# Nanobody variants against a Bifidobacterium DUF4160 protein

The target is a DUF4160 domain-containing protein from Bifidobacterium.

Target sequence: MPEIWFEDVAGYEFYVTSNDGGHGVHFHIKRNNSYRLARFVLTADGDVVVDSTTLDAKTTRKIQLYIRRNWNGFVQAWRSFFGNCHFDK

Starting nanobody, numbered sequentially along the chain: QVKLEESGGGLVQAGRSLRLSCAASEHLSSLKYMGWFRQAPGKERESVAVIRMKNGDTSYADSVKGRFTISRDNAKKTLYLQMNSLKPEDTAVYYCAALRRGRFGFDSWGQGTQVTVSS

In silico complex, binder last:
């Protein structure tokens, strides 16, 4: 079960789970009750990597660019939830 | 910023219950999320329970599932955490937090209330 849901892009929502706190900054994608639709990893140099996706390429790219444009905000969201952060990439 | 004030913490024996309250300075429906977080000495802060204001969906840390319940009273502008079957491991400072619409991350925090669970 996801721990928080915030921000939506074209009906998709970002979430993290309580178990994510030991990992590098990343966000999962859900829509309604469909979880784990995609996973995006934020990099230390301000970029975003698609770790996995079940979404079409256009939608995946749209979400990726949205996270990249708001990279600082997503890192702040992670820090607010877990109290710390690091980057796996 | 939303002003948040926690209350209800204290010293309690293991196996007993406490209810935490968090009074907000504005109507809860103006917020996107609210949640309870906790931090024990020497440990990182962790999420305990989160509620989505739009529809009341909740999520819980695995360590508290079945024991803790987050709830709200919109008329009183108050968020609650019912903590049952308390364990010494639940000892921490508990924080109420809010995520405002259009913001990234929880950006409004209460002062915290101490919960100490003795065996």
């Amino acid at each position: 079960m996801p721990e928080i849901w915030f921000e939506d892009v074209a009906g998709y929502e970002f979430y993290v789970t309580s178990n994510d706190g030991g990992h590098g900054v990343h966000f999962h994608i859900k829509r309604n009750n469909s979880y784990r639709l995609a996973r995006f990893v934020l990099t230390a140099d301000g970029d975003v990597v698609v770790d996995s996706t079940t979404l079409d390429a256009k939608t995946t790219r749209k979400i990726q660019l949205y996270i990249r444009r708001n990279w600082n905000g997503f890192v702040q969201a992670w820090r607010s939830f877990f109290g710390n952060c690091h980057f796996d990439k | 910023q939303v002003k948040l004030e926690e209350s209800g913490g204290g010293l309690v024996q293991a196996g007993r219950s406490l209810r935490l309250s968090c009074a907000a300075s504005e109507h809860l429906s103006s917020l996107k999320y609210m949640g309870w977080f906790r931090q024990a000495p020497g440990k990182e802060r962790e999420s305990v329970a989160v509620i989505r204001m739009k529809n009341g969906d909740t999520s819980y840390a695995d360590s508290v599932k079945g024991r803790f319940t987050i709830s709200r009273d919109n008329a009183k502008k108050t968020l609650y955490l019912q903590m049952n079957s308390l364990k010494p491991e639940d000892t921490a400072v508990y924080y109420c937090a809010a995520l405002r619409r259009g913001r990234f991350g929880f950006d409004s925090w209460g002062q915290g209330t101490q919960v100490t669970v003795s065996s």

All structures and changes in binding described here are computed predictions, not measurements.

## K32N/F106T

The K32N/F106T variant is expected to bind much more weakly than the template, initially the starting nanobody. Binder K32 in CDR1 only grazes target F6 and E7, while F106 in CDR3 rests against target F81 and makes a backbone hydrogen bond to S80. The mutations remove a charge and an aromatic ring, and the variant has no reliable placement, so neither can be singled out.

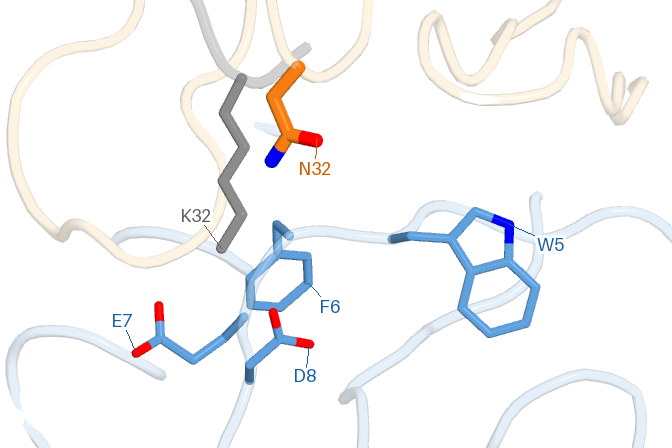
K32N near target W5, F6, E7 and D8, with the old side chain gray, the new one orange and target residues blue. These views use one predicted model apiece and draw its polar contacts as dashes; only those that persist from model to model count as bonds in the text.

## Y33F/R100E

Y33F/R100E is predicted to engage the target less strongly than the template. Binder Y33 in CDR1 lies against target W5 and F6 and hydrogen-bonds to their backbone, whereas R100 in CDR3 has no lasting contact. One mutation deletes a hydroxyl and the other reverses a charge, but the modelled complex is too uncertain to show which matters.

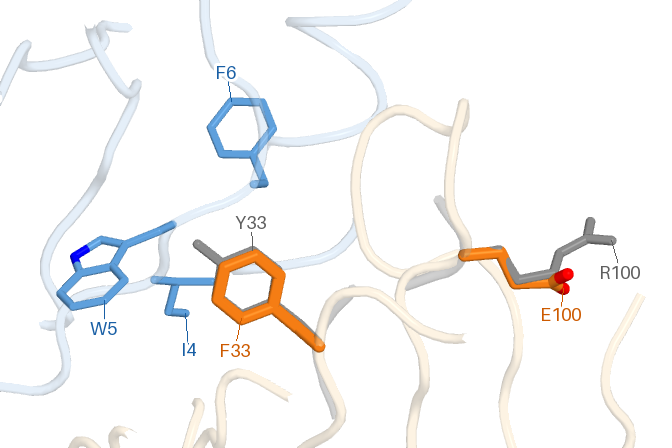
Y33F/R100E with target I4, W5 and F6.

## S59N/F104Y

For S59N/F104Y, the prediction is a large regression from the template. Binder S59 in CDR2 hydrogen-bonds to the backbone of target P2 and E3, and F104 in CDR3 lies on a target helix at N70, G73 and F74. Both replacements are larger and may fit these close contacts poorly, though no dependable structure emerges.

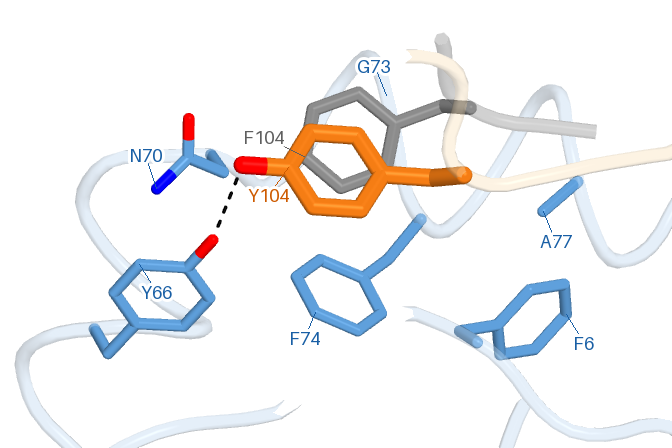
F104Y beside target Y66, N70, G73 and F74.

## K32Y/G105R

I'd call K32Y/G105R a heavy loser for predicted binding. Binder K32 brushes target F6 and E7, and G105 in CDR3 skims target A77 and S80. The variant's position is unresolved, but arginine may need room that glycine does not, and tyrosine gives up a positive charge near an acidic residue.

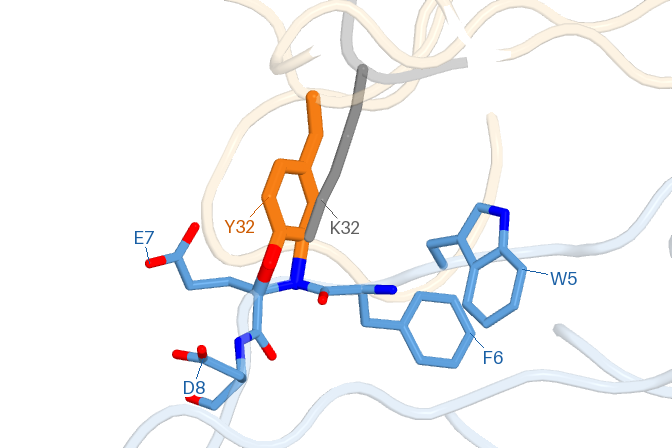
K32Y near target W5, F6, E7 and D8.

## Y33V/R103G

Taken as a pair, Y33V/R103G appears to favor predicted binding greatly, and it becomes the template. Binder V33 keeps contact with target W5 but gives up the tyrosine's backbone hydrogen bonds and its contact with F6. In CDR3, R103 has no steady partner, while its glycine replacement lightly meets target F6 and E7.

Elsewhere, binder K32 gains a hydrogen bond to the backbone of target F6, and binder S47 and V50 now reach target P2. Trimming two large side chains may let the nanobody settle better against the target's N-terminal segment, although their contributions cannot be separated.

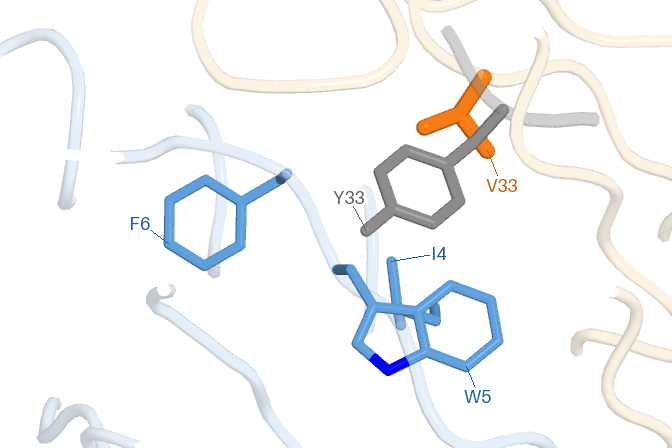
Y33V beside target I4, W5 and F6.

## S59L/L99N

The S59L/L99N variant is expected to bind far more weakly than the new template. Binder S59 now sits against target P2 and E3, hydrogen-bonding to the E3 backbone, and L99 in CDR3 leans on target F6. No trustworthy pose results. Leucine cannot supply serine's hydroxyl, and asparagine is probably a poorer partner for an aromatic ring.

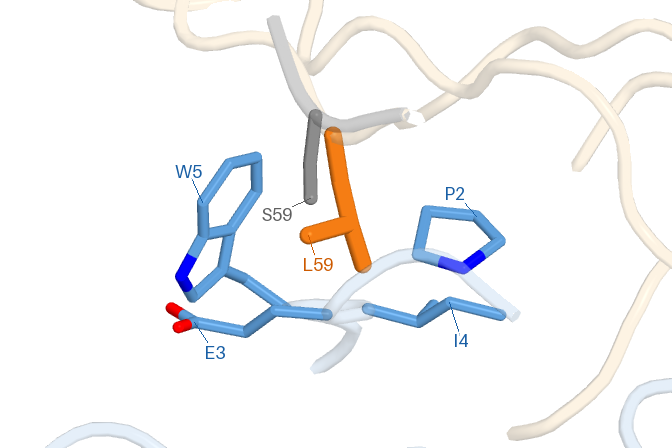
S59L laid onto the earlier design's pose, near target P2, E3, I4 and W5.

## S59G/F106V

S59G/F106V is modelled as engaging the target much less strongly than the template. Binder G59 loses the hydrogen bond to target E3 and retains only a glancing contact with P2. Binder V106 keeps the backbone bond to target S80 and lies against S80 and F81, but no longer reaches I4 as the phenylalanine does.

Binder K32 and V50 gain contact with target F6 and W5, respectively. However, binder E44 loses its hydrogen bond to target N84, and binder V50 and A61 part from target P2 and M1. The smaller side chains seem to loosen the hold on the target's N-terminus.

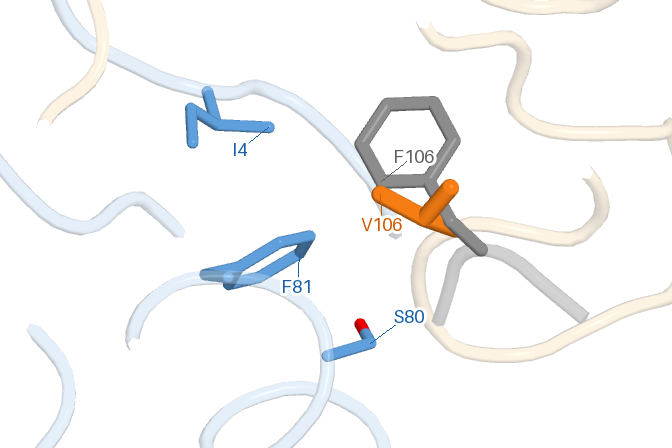
F106V beside target I4, S80 and F81.

## L99E/F104I

With L99E/F104I, predicted binding falls far below the template's. Binder L99 contacts target F6, while F104 spans target F6, E7, Y66, N70, G73 and F74. The variant cannot be placed with confidence. A charge beside F6 is plausibly costly, as is replacing a broad, flat ring with a branched side chain.

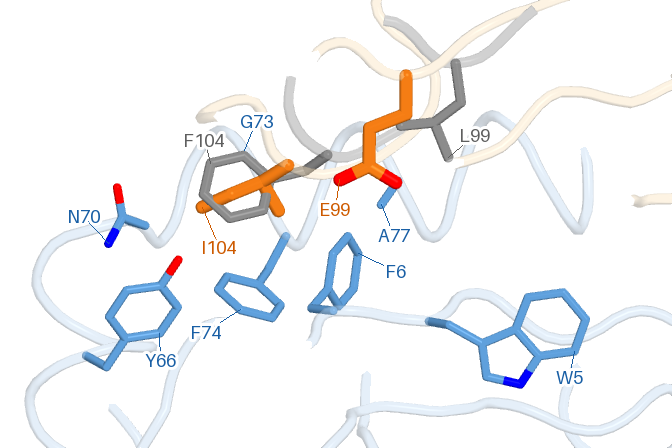
L99E/F104I with target F6, Y66, N70, G73 and F74.

## R52G/S59P

I'd judge R52G/S59P a major loss for modelled binding. Binder R52 in CDR2 lies along target W5 and forms a salt bridge with E13, despite the like charge of target K30 nearby. Glycine can provide neither interaction, and proline removes the hydroxyl that binder S59 offers target E3. Either could explain why the complex becomes uncertain.

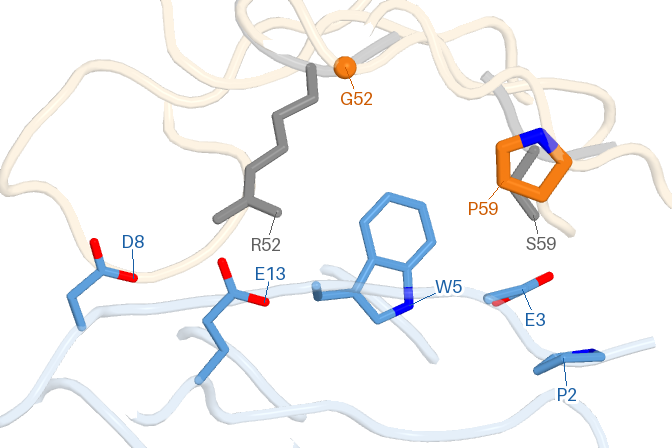
R52G/S59P with target P2, E3, W5, D8 and E13.

## D57Y/F106Y

Together, D57Y/F106Y appears to disfavor predicted binding strongly. Binder D57 in CDR2 has no persistent contact in the template, while F106 nestles against target I4 and F81. An added hydroxyl may suit that nonpolar patch poorly, but with no reliable pose, the new bulk at binder position 57 is also suspect.

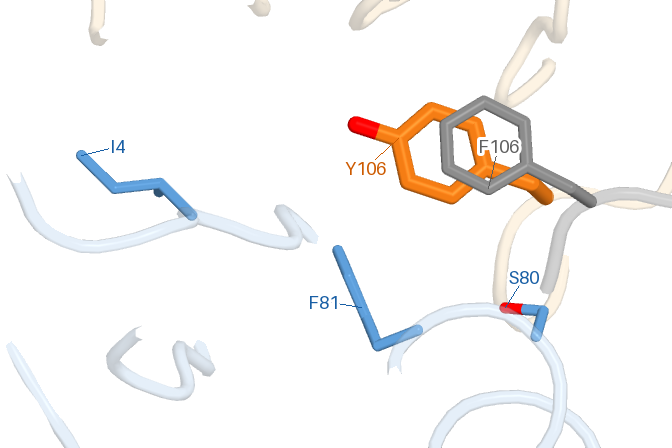
F106Y beside target I4, S80 and F81.

## S59W/F104M

The S59W/F104M variant should, by prediction, bind much more weakly than the template. Tryptophan is probably too large for binder S59's place against target P2 and E3. Methionine keeps binder position 104 hydrophobic but lacks the ring that covers target G73 and F74. The resulting arrangement is undetermined.

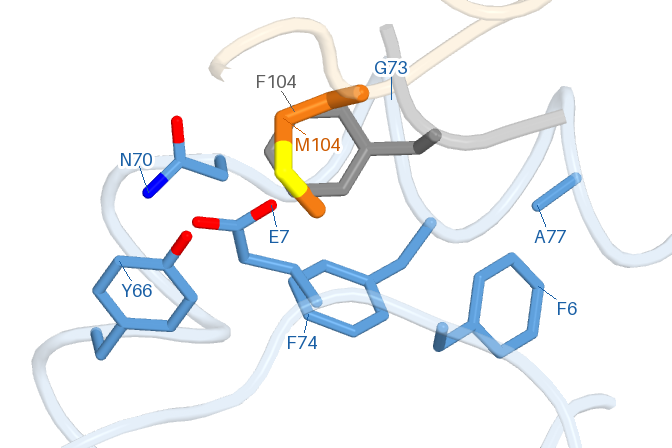
F104M near target F6, Y66, N70, G73 and F74.

## D57N/L99R

D57N/L99R is computed to engage the target far less strongly than the template. No convincing complex is found. Since binder D57 has no regular partner, the likelier cause is arginine bringing length and charge to binder L99's contact with target F6.

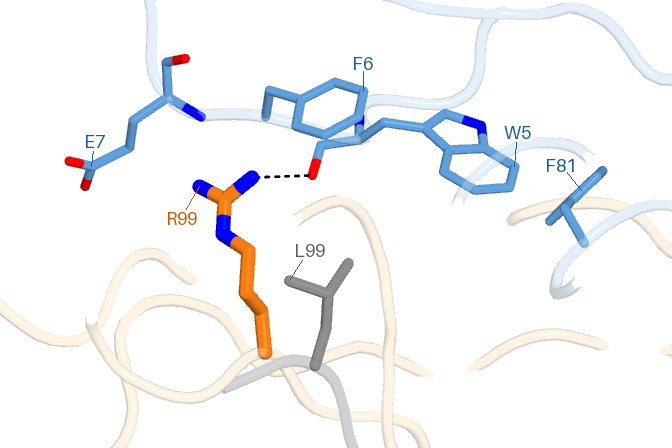
L99R near target W5, F6, E7 and F81.

## G103A/F106S

The predicted result for G103A/F106S is a steep regression from the template. Binder G103 just reaches target F6 and E7, and alanine may restrict the loop there. Serine at binder position 106 removes the ring that contacts target I4 and F81. The pose is too doubtful to test either explanation.

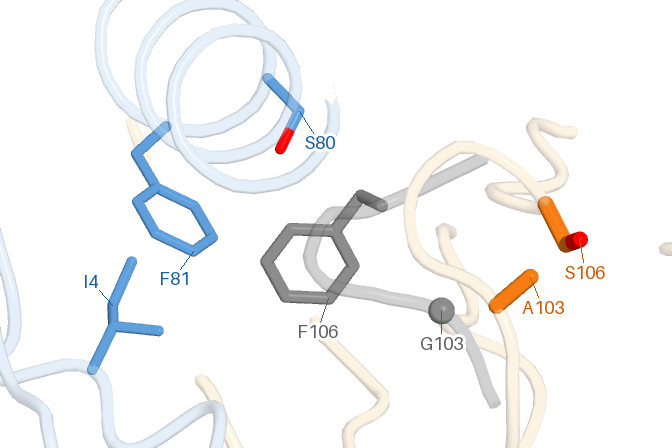
G103A/F106S laid onto the earlier design's pose, with target I4, S80 and F81.

## D57T/L99I

I'd call D57T/L99I a winner for predicted binding, and it becomes the template, keeping Y33V/R103G. Binder T57, like the aspartate, makes no steady contact. Binder I99 trades leucine's firmer contact with target F6 for light contacts with both F6 and F81. Isoleucine preserves the nonpolar character that asparagine, glutamate and arginine lack, but the contacts do not explain the gain.

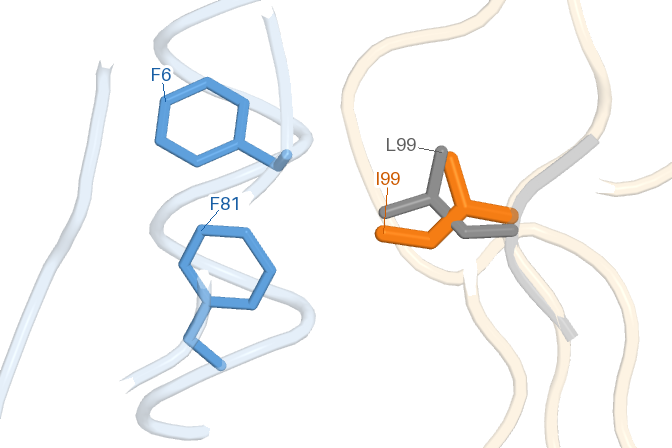
L99I beside target F6 and F81.

## S59T/G103I

In combination, S59T/G103I appears to disfavor modelled binding sharply, and the pose becomes unreliable. Threonine retains a hydroxyl but adds a methyl where binder S59 meets target P2 and E3. Isoleucine adds bulk and stiffness where binder G103 grazes target F6. Either site may need its smaller residue.

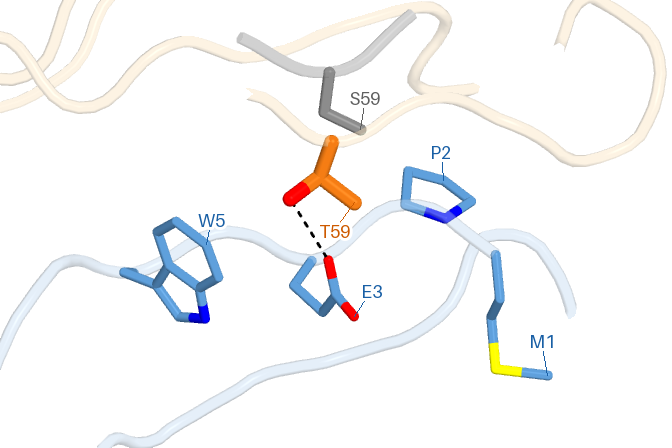
S59T near target M1, P2, E3 and W5.

## F104L/G105P

The F104L/G105P variant is expected to show far weaker binding than the template. Binder F104 covers target E7, Y66, N70, G73 and F74, while G105 passes lightly over A77, S80 and F81. Leucine removes the flat ring and proline constrains the backbone, so the lack of a settled pose may reflect a reshaped CDR3.

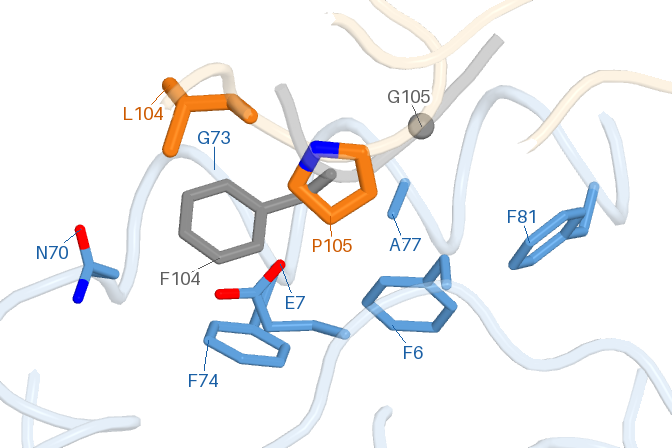
F104L/G105P with target N70, G73, F74, A77 and F81.

## G105P/F106L

G105P/F106L is predicted to engage the target much less strongly than the template, again without a credible placement. Proline could disturb the neighboring backbone hydrogen bond from binder position 106 to target S80. Leucine may also fill the space by target I4 and F81 less well than phenylalanine.

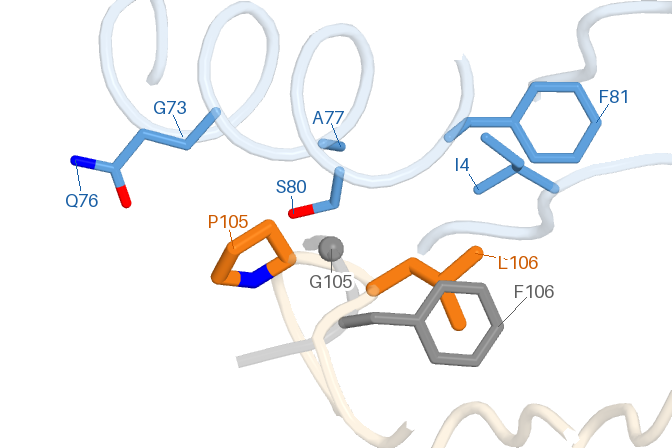
G105P/F106L with target I4, A77, S80 and F81.

## F104S/G105K

For F104S/G105K, the computed outcome is a large step down from the template. Serine strips away binder F104's broad contact with the target helix, while lysine adds a long, charged side chain where binder G105 skims target A77 and S80. Both seem ill suited, though the variant's own contacts remain unknown.

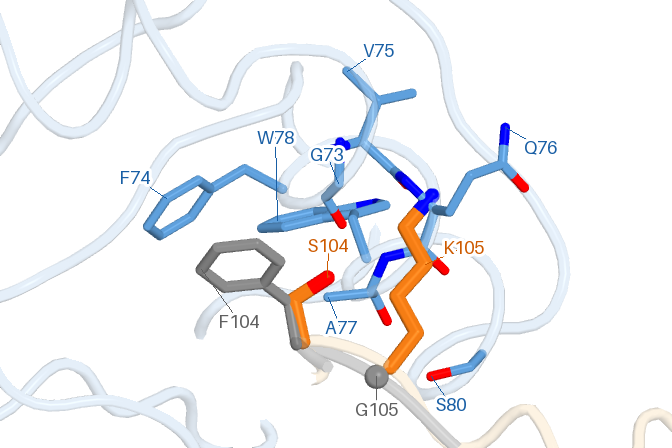
F104S/G105K laid onto the earlier design's pose, near target G73, F74, A77 and S80.

## The final design and what the target favors

The best design carries Y33V/D57T/L99I/R103G. It is predicted to bind far better than the start, with a confidently modelled interface.

Final sequence: QVKLEESGGGLVQAGRSLRLSCAASEHLSSLKVMGWFRQAPGKERESVAVIRMKNGTTSYADSVKGRFTISRDNAKKTLYLQMNSLKPEDTAVYYCAAIRRGGFGFDSWGQGTQVTVSS

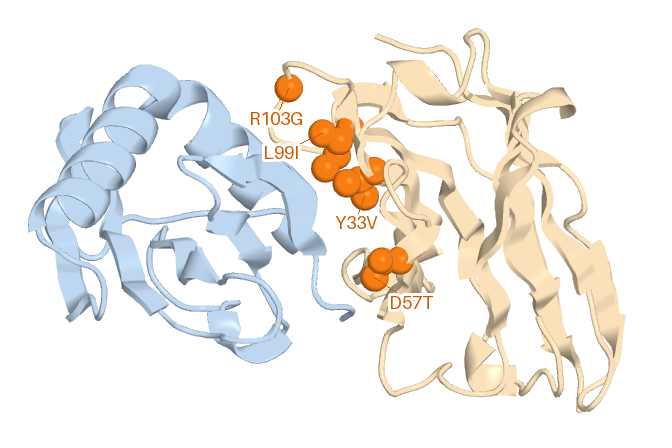
The whole final complex, with the target pale blue, the binder pale orange and side chains that differ from the start as orange spheres.

The predictions favor a binder that holds two surfaces. Along the target's N-terminal segment, binder A61 meets M1, S47 meets P2, V50 meets P2 and I4, and S59 hydrogen-bonds to the E3 backbone. Target W5 is surrounded by binder K32, V33 and R52. Positive charge suits the nearby acids: binder K32 pairs with target E7 and also bonds to the F6 backbone, while binder R52 pairs with target D8 and E13.

On the helical surface, the predictions favor two binder phenylalanines: F104 against target Y66, N70, G73 and F74, and F106 bridging target I4 and F81 while its backbone bonds to S80. They also favor serine at binder position 59, glycines at 103 and 105, and compact nonpolar residues at 33 and 99. Threonine at 57 accompanies a gain but has no evident interface role.

Avoid polar or charged residues at binder position 99 and replacements for K32, R52, S59 or the G103–F106 stretch. Every variant making such a change has weaker predicted binding, although the mutations always come in pairs, so each preference remains an inference.